Changing an antibody Fv against a DUF721 domain-containing protein

The target was a DUF721 domain-containing protein, or possibly one domain of it, from Candidatus Magasanikbacteria.

Target sequence (residues written without a prefix): MNSMLDILNSRQNQSALVRGVTAAMIVTAANEILLKRFGKEILEHASAAYVRNETLCIACLSSIAAQEIKLIEQNFLDELNREIPRANLKKIRYLS

Starting Fv (heavy chain H: and light chain L:, each numbered sequentially): VH: EVQLVQSGAEVKKPGESLKISCKGSGYDFTYYAIGWVRQMPGEGLEWLGIIFIVRSSAKYSPSFQGQVTISVDKSINTAYLHWSSLKASDTAMYFCARDQGVSLDLGFSGNSLDPWGQGTLVTVSS VL: EIQMTQSPSTLSASVGDRVTITCRASQSIKDYLAWYQQKPGKAPKLLIYKDGTLQSGVPSRFSASGSGTEFTLTISGLQPDDFATYYCQQLRTYLTAFGQGTKVEIK

A model of the two together, with the target as the first chain:
């Protein structure tokens, strides 16, 4: 019979797996929104990289790409949170 | 339920001004662009220009630069096409259509147009 | 600026026919092309957008292929509802352009 500790560890592993799958879904959806809003060539200038602390991190190869995405930042977050409600993203961090 | 509703048909004389409208509903109007397309009687589709609503920034086809003005009133989700002085050659059907693009500063590709308004027939005759 | 040329300008066909409409670009537009259907007195309707994706509600008898400078729209098993004018549009640049149109008429 499994110990209470084994049960708790299994629940934590499932929670970590759910967080990992959710983060991957968010990054994929974010890149799809970038393609939709800015066209296929946006990925030569920017891409969603990861999620940390309710923050979507977007890698930008140019300040112009970061400026353009920032103009629609709240709309972008709202669209992404609508598609993945549990994401609950609060902001975007632009990485250079 | 995403819709673009255009103002009604117009019959005008040369030299008169005209502003036709395109009202969006069922979506976040400011998160998109509105393009304008002309169709002269019996002819094909001609792109006039586009307005990127977030910045209220209009871009025009070179063939139409200076002949029309594209504008937007964000408070009522409405885009406009405006002539200060109509010509008989302006007689056509005018469509507005939604574009998913938000910027052209990086030379990004355009998007397909969906949905379209029902069209506004403008007739200019003496 | 990128010019779009459609062929044929007019096509006569019967219900059940397979029809093919060609659109050529003056320079490469990769896969950035859309197809529209327009019936008389109506607004154009988006059929296919870039990468060949059918718009929701468009029958599977519509398909598109091509990249670079030559593109085709194919209707497999033409139906009465398909008699209309078809336009391609390049999406490579914001200075977009439509083809001149292809009218599909009943034979």
């Amino acid at each position: 019979m499994n110990s209470m500790l084994d049960i708790l560890n299994s629940r934590q592993n499932q929670s970590a797996l759910v967080r990992g799958v959710t983060a991957a879904m968010i990054v994929t959806a974010a890149n799809e929104i970038l393609l939709k809003r800015f066209g296929k060539e946006i990925l030569e200038h920017a891409s969603a990289a990861y999620v940390r602390n309710e923050t979507l991190c977007i890698a930008c190869l140019s300040s112009i790409a970061a400026q353009e995405i920032k103009l629609i930042e709240q709309n972008f977050l709202d669209e992404l949170n609508r598609e993945i409600p549990r994401a609950n993203l609060k902001k975007i961090r632009y990485l250079s | 339920e995403v819709q673009l509703v255009q103002s009604g048909a117009e019959v005008k004389k040369p030299g008169e001004s005209l502003k036709i409208s395109c009202k969006g509903s069922g979506y976040d109007f400011t998160y998109y662009a509105i393009g304008w397309v002309r169709q002269m009687p019996g002819e094909g589709l001609e792109w006039l220009g586009i307005i990127f609503i977030v910045r209220s920034s209009a871009k025009y086809s070179p063939s139409f630069q200076g002949q029309v003005t594209i504008s937007v009133d964000k408070s009522i989700n409405t885009a406009y096409l405006h002539w200060s002085s109509l010509k008989a050659s302006d007689t056509a059907m005018y469509f507005c259509a939604r574009d998913q693009g938000v910027s052209l500063d990086l030379g990004f590709s355009g998007n397909s147009l969906d949905p379209w308004g029902q069209g506004t027939l403008v007739t200019v005759s003496s | 600026e990128i010019q779009m040329t459609q062929s044929p300008s007019t096509l006569s066909a019967s219900v059940g026919d397979r029809v093919t409409i060609t659109c050529r670009a003056s320079q490469s537009i990769k896969d950035y092309l859309a197809w529209y259907q327009q019936k008389p007195g109506k607004a154009p309707k988006l059929l296919i957008y870039k990468d060949g994706t059918l718009q929701s509600g468009v029958p599977s008898r519509f398909s598109a292929s091509g990249s670079g400078t030559e593109f085709t729209l194919t209707i497999s098993g033409l139906q009465p509802d398909d008699f209309a004018t078809y336009y391609c549009q390049q999406l490579r640049t914001y200075l977009t352009a439509f083809g001149q149109g292809t009218k599909v008429e009943i034979k």

All structures and binding effects here were computed, and would take experiments to confirm.

1. The first candidate changed H:aspartate 105 to valine in CDR-H3, and it was expected to be a much weaker binder than the starting design. H:Asp105 had rested against the target's Glu68, putting like charges close together. Valine removed that repulsion, yet no reliable complex emerged, so the contacts did not explain the result. The starting design remained the incumbent, the best design so far.

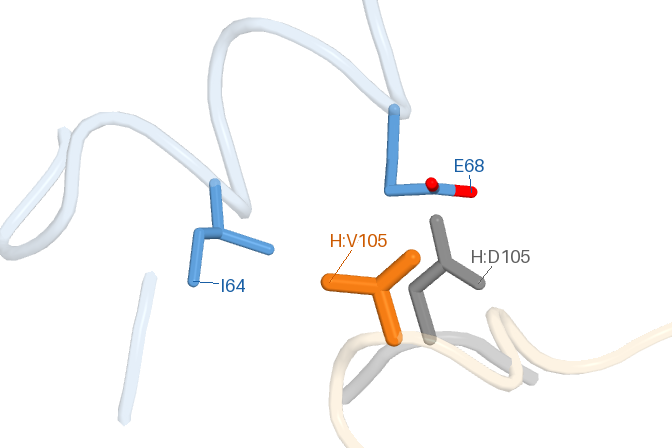
H:aspartate 105 to valine near Ile64 and Glu68, with the old side chain in gray, the new one in orange and target residues in blue. These views use one predicted model apiece and draw its polar contacts as dashes; the text goes by what most predictions agree on, which may be fewer bonds.

2. Changing H:tyrosine 32 to glycine in CDR-H1 gave a far poorer predicted binder. The tyrosine had both packed against and hydrogen-bonded to Arg37, a helical residue of the target. Glycine has no side chain for either job and makes a loop more flexible, which may be why the model could not place this candidate with confidence. The tyrosine stayed.

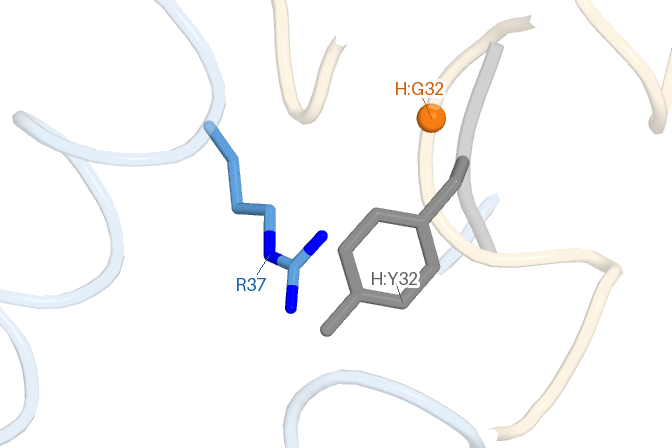
H:tyrosine 32 to glycine beside Arg37, with the candidate laid onto the incumbent's pose.

3. Next came H:tyrosine 31 to serine in CDR-H1 with H:serine 109 to phenylalanine in CDR-H3. The result was expected to be a much weaker binder. H:Tyr31 had lain across Arg37, Ile72, Asn75 and Glu79, hydrogen-bonding to Glu79, while H:Ser109 had only grazed Phe38, Gly39 and Lys40. Serine is too short to span the tyrosine's patch, and phenylalanine may have crowded the other site. With no dependable pose and both changes made at once, the blame could not be assigned, and neither was kept.

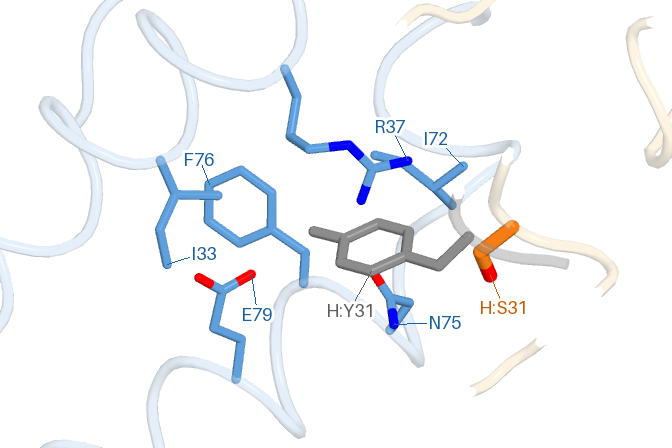
H:tyrosine 31 to serine, with Ile33, Arg37, Ile72, Asn75, Phe76 and Glu79.

4. This candidate combined H:tyrosine 31 to arginine with H:glycine 101 to proline and H:leucine 106 to phenylalanine, both in CDR-H3. It was a far poorer predicted binder, and its placement was uncertain. Arginine put a positive charge where the tyrosine ring had met Arg37. Proline restricted the backbone at a position that had just brushed that same residue, and phenylalanine added bulk where leucine had fitted against Ile64 and Ala65. Any of these could have done the damage, and all were dropped.

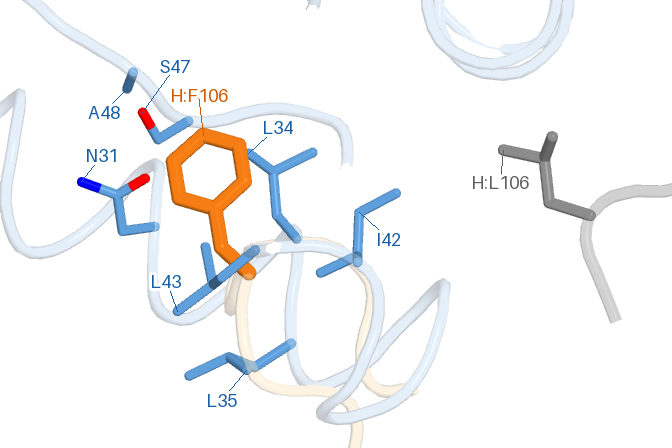
H:leucine 106 to phenylalanine, laid onto the incumbent's pose, with target residues including Leu34, Leu35, Ile42 and Leu43.

5. With H:valine 54 to alanine in CDR-H2, the Fv was expected to be a much weaker binder. The valine had packed against Ile72 on a target helix, and without it no convincing complex formed in the model. The likely reading was that this small hydrophobic contact needed more reach than a methyl group offers. Valine was retained.

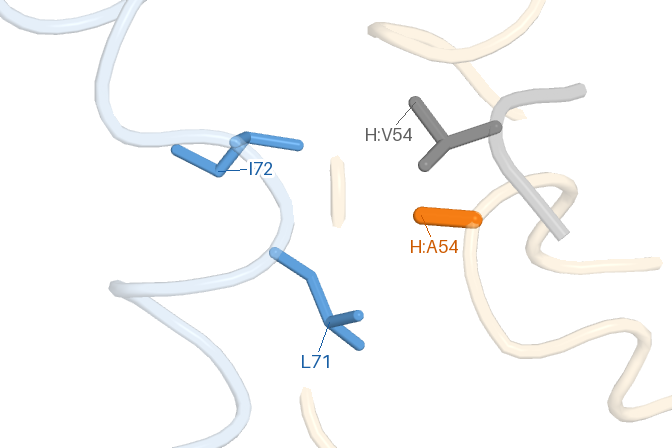
H:valine 54 to alanine near Leu71 and Ile72.

6. A change of H:serine 103 to lysine in CDR-H3 produced a far poorer predicted binder. The serine had hydrogen-bonded to Glu68. Lysine might in principle pair with that glutamate, but the prediction found no secure arrangement. Perhaps the site had room for a short hydroxyl and not for a long charged chain. The incumbent stood.

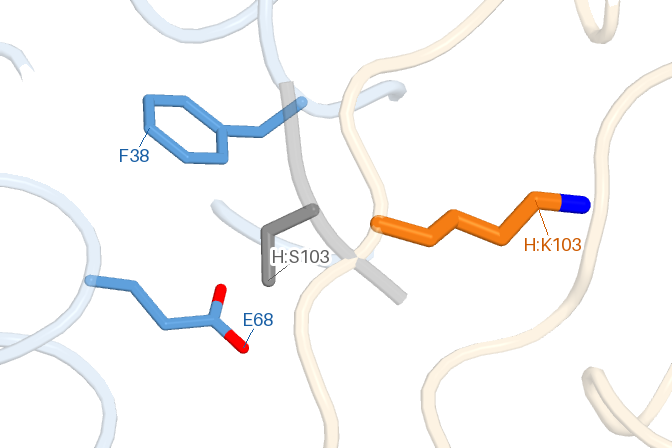
H:serine 103 to lysine beside Phe38 and Glu68.

7. The seventh candidate, H:glycine 101 to leucine, was expected to be a stronger binder. Glycine had made only glancing contact with Arg37, whereas leucine packed against Phe38. An aliphatic side chain suits an aromatic ring, and the gain plausibly came from covering hydrophobic surface that glycine could not reach. This became the incumbent.

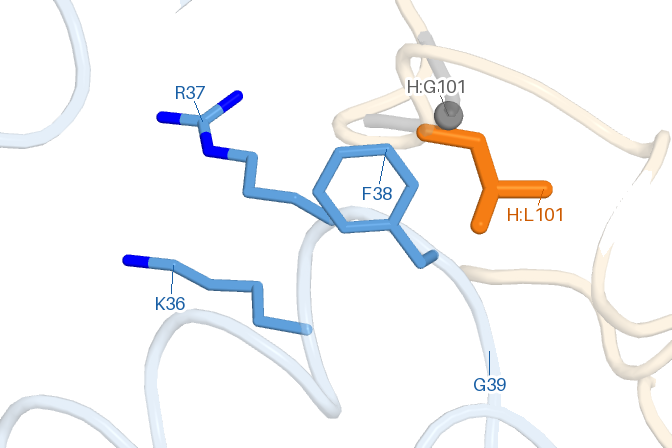
H:glycine 101 to leucine, with Lys36, Arg37, Phe38 and Gly39.

8. H:aspartate 105 to valine was then tried on the new incumbent, giving a far better predicted binder. Valine still packed against Glu68, but without opposing its charge, although H:Arg55 lost its contact with Leu71. Relief of repulsion was a reasonable explanation, though an incomplete one, since the same change had fared badly in the first candidate. The two differed only by H:Leu101, which may have steadied the loop enough for the relief to count. The valine was carried forward.

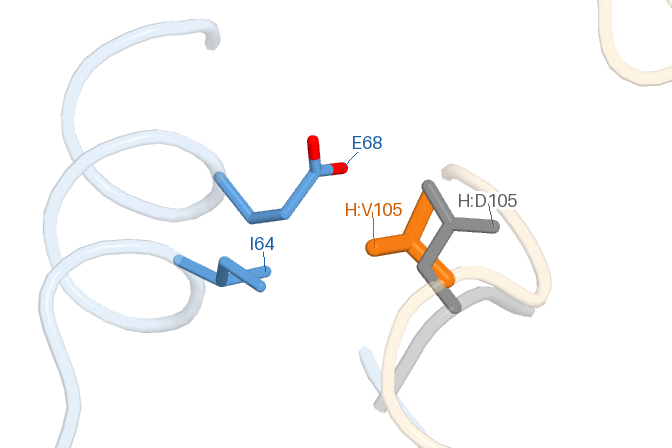
H:aspartate 105 to valine near Ile64 and Glu68.

9. Pairing H:leucine 104 to asparagine in CDR-H3 with L:arginine 92 to tyrosine in CDR-L3 yielded what was expected to be a stronger binder. Neither leucine nor asparagine held a steady contact with the target. L:Arg92 had formed a salt bridge with Glu41 in the starting design but no longer had a stable partner. Tyrosine packed against Lys40, in a target loop, and hydrogen-bonded to it through its own backbone, while H:Arg55 regained Leu71. A ring can lie well along the hydrocarbon stem of lysine, but the changes were not tested separately, and both were kept.

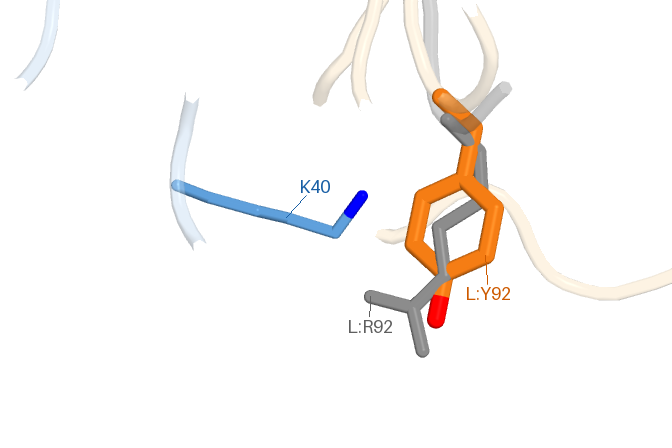
L:arginine 92 to tyrosine beside Lys40.

10. The tenth candidate carried H:glutamine 100 to glutamate and H:phenylalanine 108 to leucine, both in CDR-H3, and was a much poorer predicted binder. H:Gln100 had packed on Lys36, with its backbone hydrogen-bonded to Arg37. H:Phe108, which at the start had leaned on Phe38 and Ile42, by now bonded to Glu41 through its backbone. Both backbone bonds were chemically still possible, so the old contacts did not explain why the candidate lacked a trustworthy pose. It was set aside.

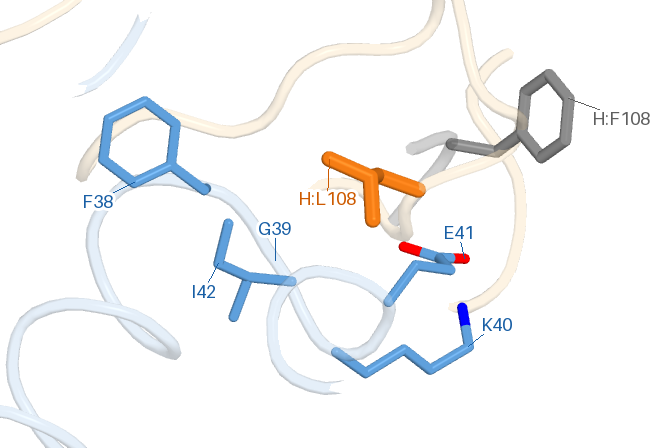
H:phenylalanine 108 to leucine, laid onto the incumbent's pose, with Phe38, Gly39, Lys40, Glu41 and Ile42.

11. H:glutamine 100 to glutamate and H:phenylalanine 108 to leucine were next joined by L:tyrosine 94 to glutamate in CDR-L3. This Fv was expected to be a much weaker binder than the incumbent, and it sat differently on the target. H:Glu100 formed salt bridges with Lys36 and Arg37, and L:Glu94, replacing a tyrosine with no steady contact, formed one with Lys40. They also came close to like charges, Glu79 and Glu41 respectively. H:Leu108 packed on Lys40 in place of the backbone bond to Glu41. The new salt bridges apparently did not make up for the altered fit, and the incumbent held.

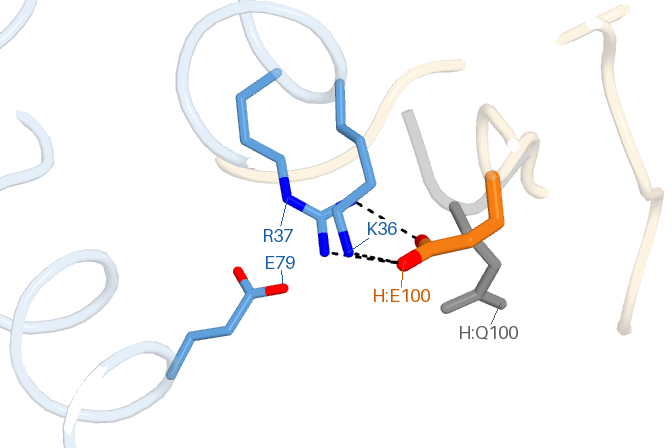
H:glutamine 100 to glutamate near Lys36, Arg37 and Glu79, with the incumbent laid onto the candidate's pose.

12. Taking H:arginine 55 to methionine in CDR-H2 made a far poorer predicted binder. Arginine had packed on Leu71 while forming a salt bridge with Glu68. Methionine offers a long nonpolar chain but no charge, and its complex could not be modelled reliably. That suggested the salt bridge was an important anchor, and the arginine remained.

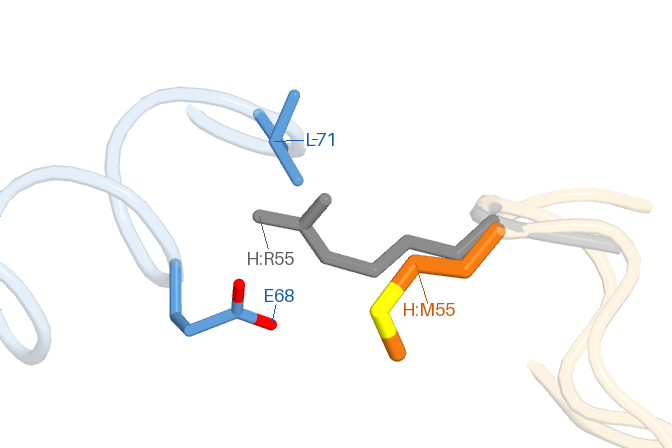
H:arginine 55 to methionine, laid onto the incumbent's pose, with Glu68 and Leu71.

13. Here the changes were H:glutamine 100 to glutamate, H:serine 109 to glycine and L:tyrosine 94 to glutamate. Together they were expected to make a stronger binder. H:Glu100 kept glutamine's contacts and added a salt bridge with Lys36, despite lying near Glu79, while L:Glu94 had no lasting target contact. H:Ser109 had by then been packing on Gly39 and Lys40 and hydrogen-bonding to Lys40 and Glu41. Glycine gave that up, but new backbone-to-backbone bonds joined H:Gly107 to Phe38 and H:Phe108 to Lys40, and H:Asn111 packed on Lys36. Glycine may have let the loop settle closer, though no change could be credited alone. Both glutamates had also been in the eleventh candidate, so the difference lay in keeping H:Phe108, adding H:Gly109, or both. All three changes entered the incumbent.

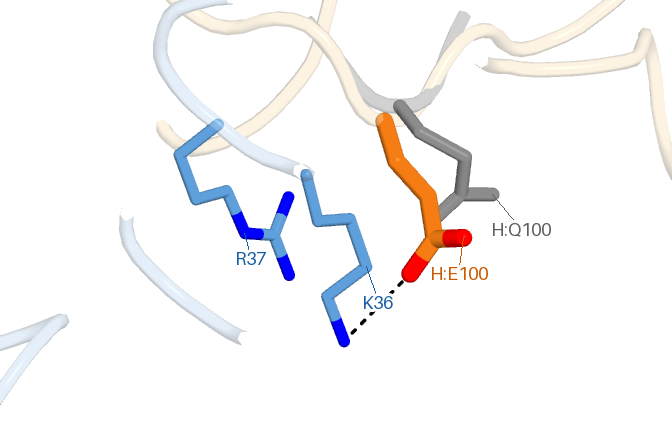
H:glutamine 100 to glutamate beside Lys36 and Arg37.

14. H:phenylalanine 108 to aspartate, together with H:asparagine 111 to tyrosine in CDR-H3, gave a much poorer predicted binder with no well-defined pose. The backbone of H:Phe108 had bonded to Lys40 and Glu41, and H:Asn111 had packed on Lys36 and hydrogen-bonded to its backbone. Aspartate may have been repelled by Glu41, or tyrosine may have been too large for the asparagine's place. Neither was adopted. Every candidate replacing H:Phe108 had fared badly, hinting that the ring supported the loop, although it was never changed alone.

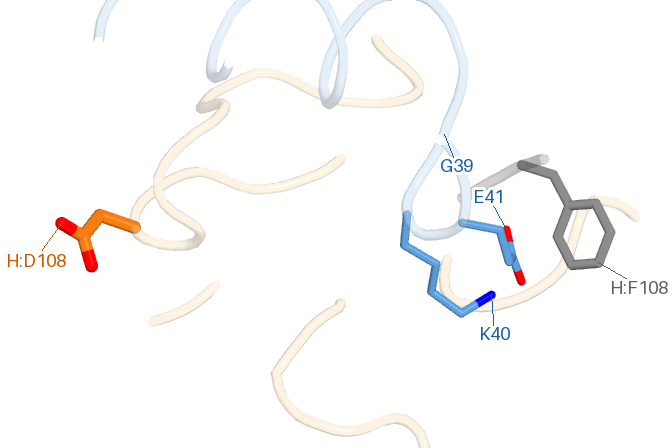
H:phenylalanine 108 to aspartate, laid onto the incumbent's pose, with Gly39, Lys40 and Glu41.

15. A candidate with H:tyrosine 31 to phenylalanine, H:tyrosine 32 to asparagine and L:tyrosine 92 to leucine was expected to be a weaker binder. H:Phe31 kept the ring's packing and added Phe76, but lost the hydrogen bond to Glu79. H:Asn32 still hydrogen-bonded to Arg37 without packing on it, and L:Leu92 let go of Lys40. The backbone bonds from H:Gly107 and H:Phe108 to the target also disappeared. The losses were too widespread to pin on one change, and the tyrosines stayed.

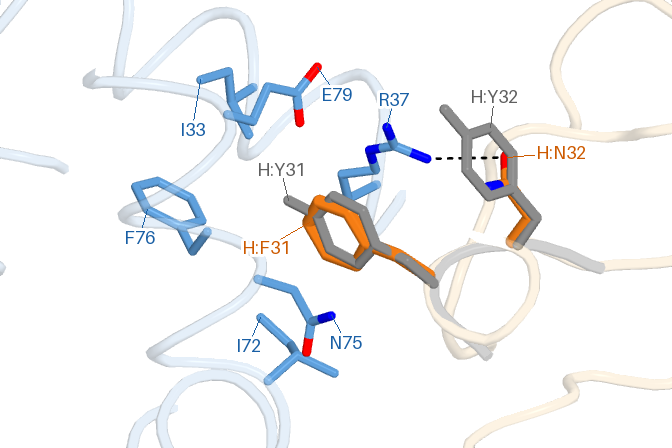
H:tyrosine 31 to phenylalanine and H:tyrosine 32 to asparagine, with target residues including Arg37, Ile72, Phe76 and Glu79.

16. On its own, H:tyrosine 31 to phenylalanine was a poorer predicted binder. The backbone bond to Arg37 survived, but the hydrogen bond to Glu79 went and the ring packed only on Ile72. H:Tyr32 also lost its hydrogen bond to Arg37, H:Val102 its packing on Arg37, and H:Arg55 its packing on Leu71. Since only a hydroxyl had been removed, and its bond was missing in both phenylalanine candidates, that group probably helped secure this part of the interface. The incumbent was unchanged.

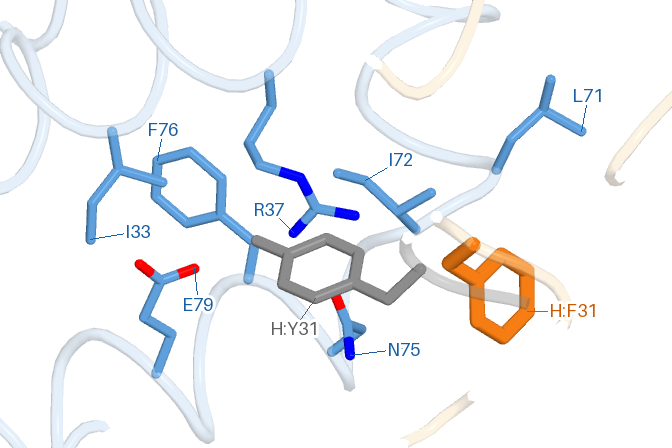
H:tyrosine 31 to phenylalanine, with target residues including Arg37, Leu71, Ile72, Asn75 and Glu79.

17. After a change of H:aspartate 28 to leucine in CDR-H1, the Fv was expected to be about as strong a binder as the incumbent. The aspartate had hydrogen-bonded to Asn75 in the starting design but now only skimmed it, as did leucine. This edge position seemed to contribute little either way, and the change was not kept.

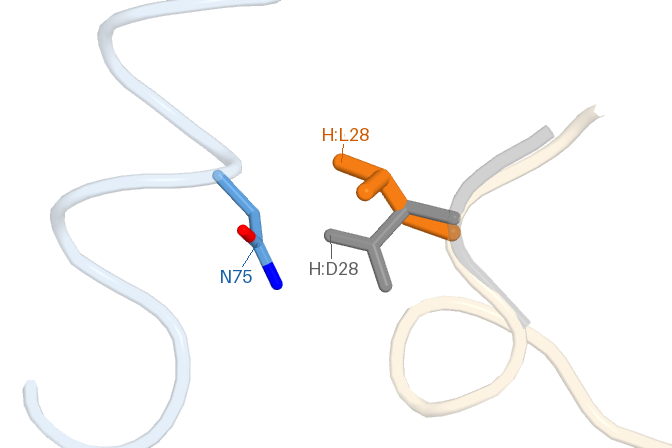
H:aspartate 28 to leucine near Asn75.

The best design overall was the thirteenth candidate, a far better predicted binder than the start, with a confidently modelled interface. It carried H:Glu100, H:Leu101, H:Asn104, H:Val105, H:Gly109, L:Tyr92 and L:Glu94.

Final sequence: VH: EVQLVQSGAEVKKPGESLKISCKGSGYDFTYYAIGWVRQMPGEGLEWLGIIFIVRSSAKYSPSFQGQVTISVDKSINTAYLHWSSLKASDTAMYFCARDELVSNVLGFGGNSLDPWGQGTLVTVSS VL: EIQMTQSPSTLSASVGDRVTITCRASQSIKDYLAWYQQKPGKAPKLLIYKDGTLQSGVPSRFSASGSGTEFTLTISGLQPDDFATYYCQQLYTELTAFGQGTKVEIK

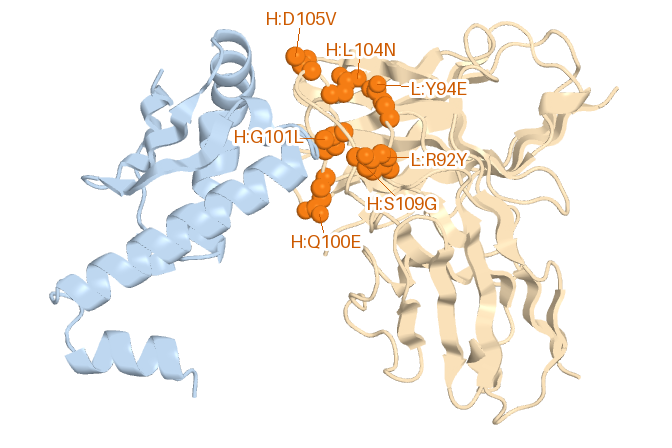
The whole final complex, with the target in pale blue, the binder in pale orange and side chains that differ from the start as orange spheres.

What the predictions favored against this target was a close grip on the stretch from Lys36 to Glu41 and on the helical face bearing Glu68 and Ile72. They favored tyrosines at H:31 and H:32 around Arg37, with the hydroxyl of H:Tyr31 reaching Glu79. The nonpolar surface suited aliphatic side chains: H:Val54 on Ile72, H:Leu101 and H:Val102 on Phe38, and H:Leu106 among Phe38, Ile42, Ile64 and Ala65. Glu68 was best met by a positive H:Arg55, a small polar H:Ser103 and, once H:Leu101 was present, a neutral H:Val105. With less certainty, because the changes came in groups, they favored an acid at H:100 facing Lys36, a tyrosine at L:92 on Lys40, and H:Phe108 and H:Gly109 in a loop that bonded backbone to backbone with the target.

The predictions argued against stripping the CDR-H1 tyrosines, shortening H:Val54, neutralizing H:Arg55, putting lysine at H:103 and, more tentatively, replacing H:Phe108. They also gave no reason to add salt bridges at the cost of the pose, or to assume that a change would behave the same way once its neighbors had changed.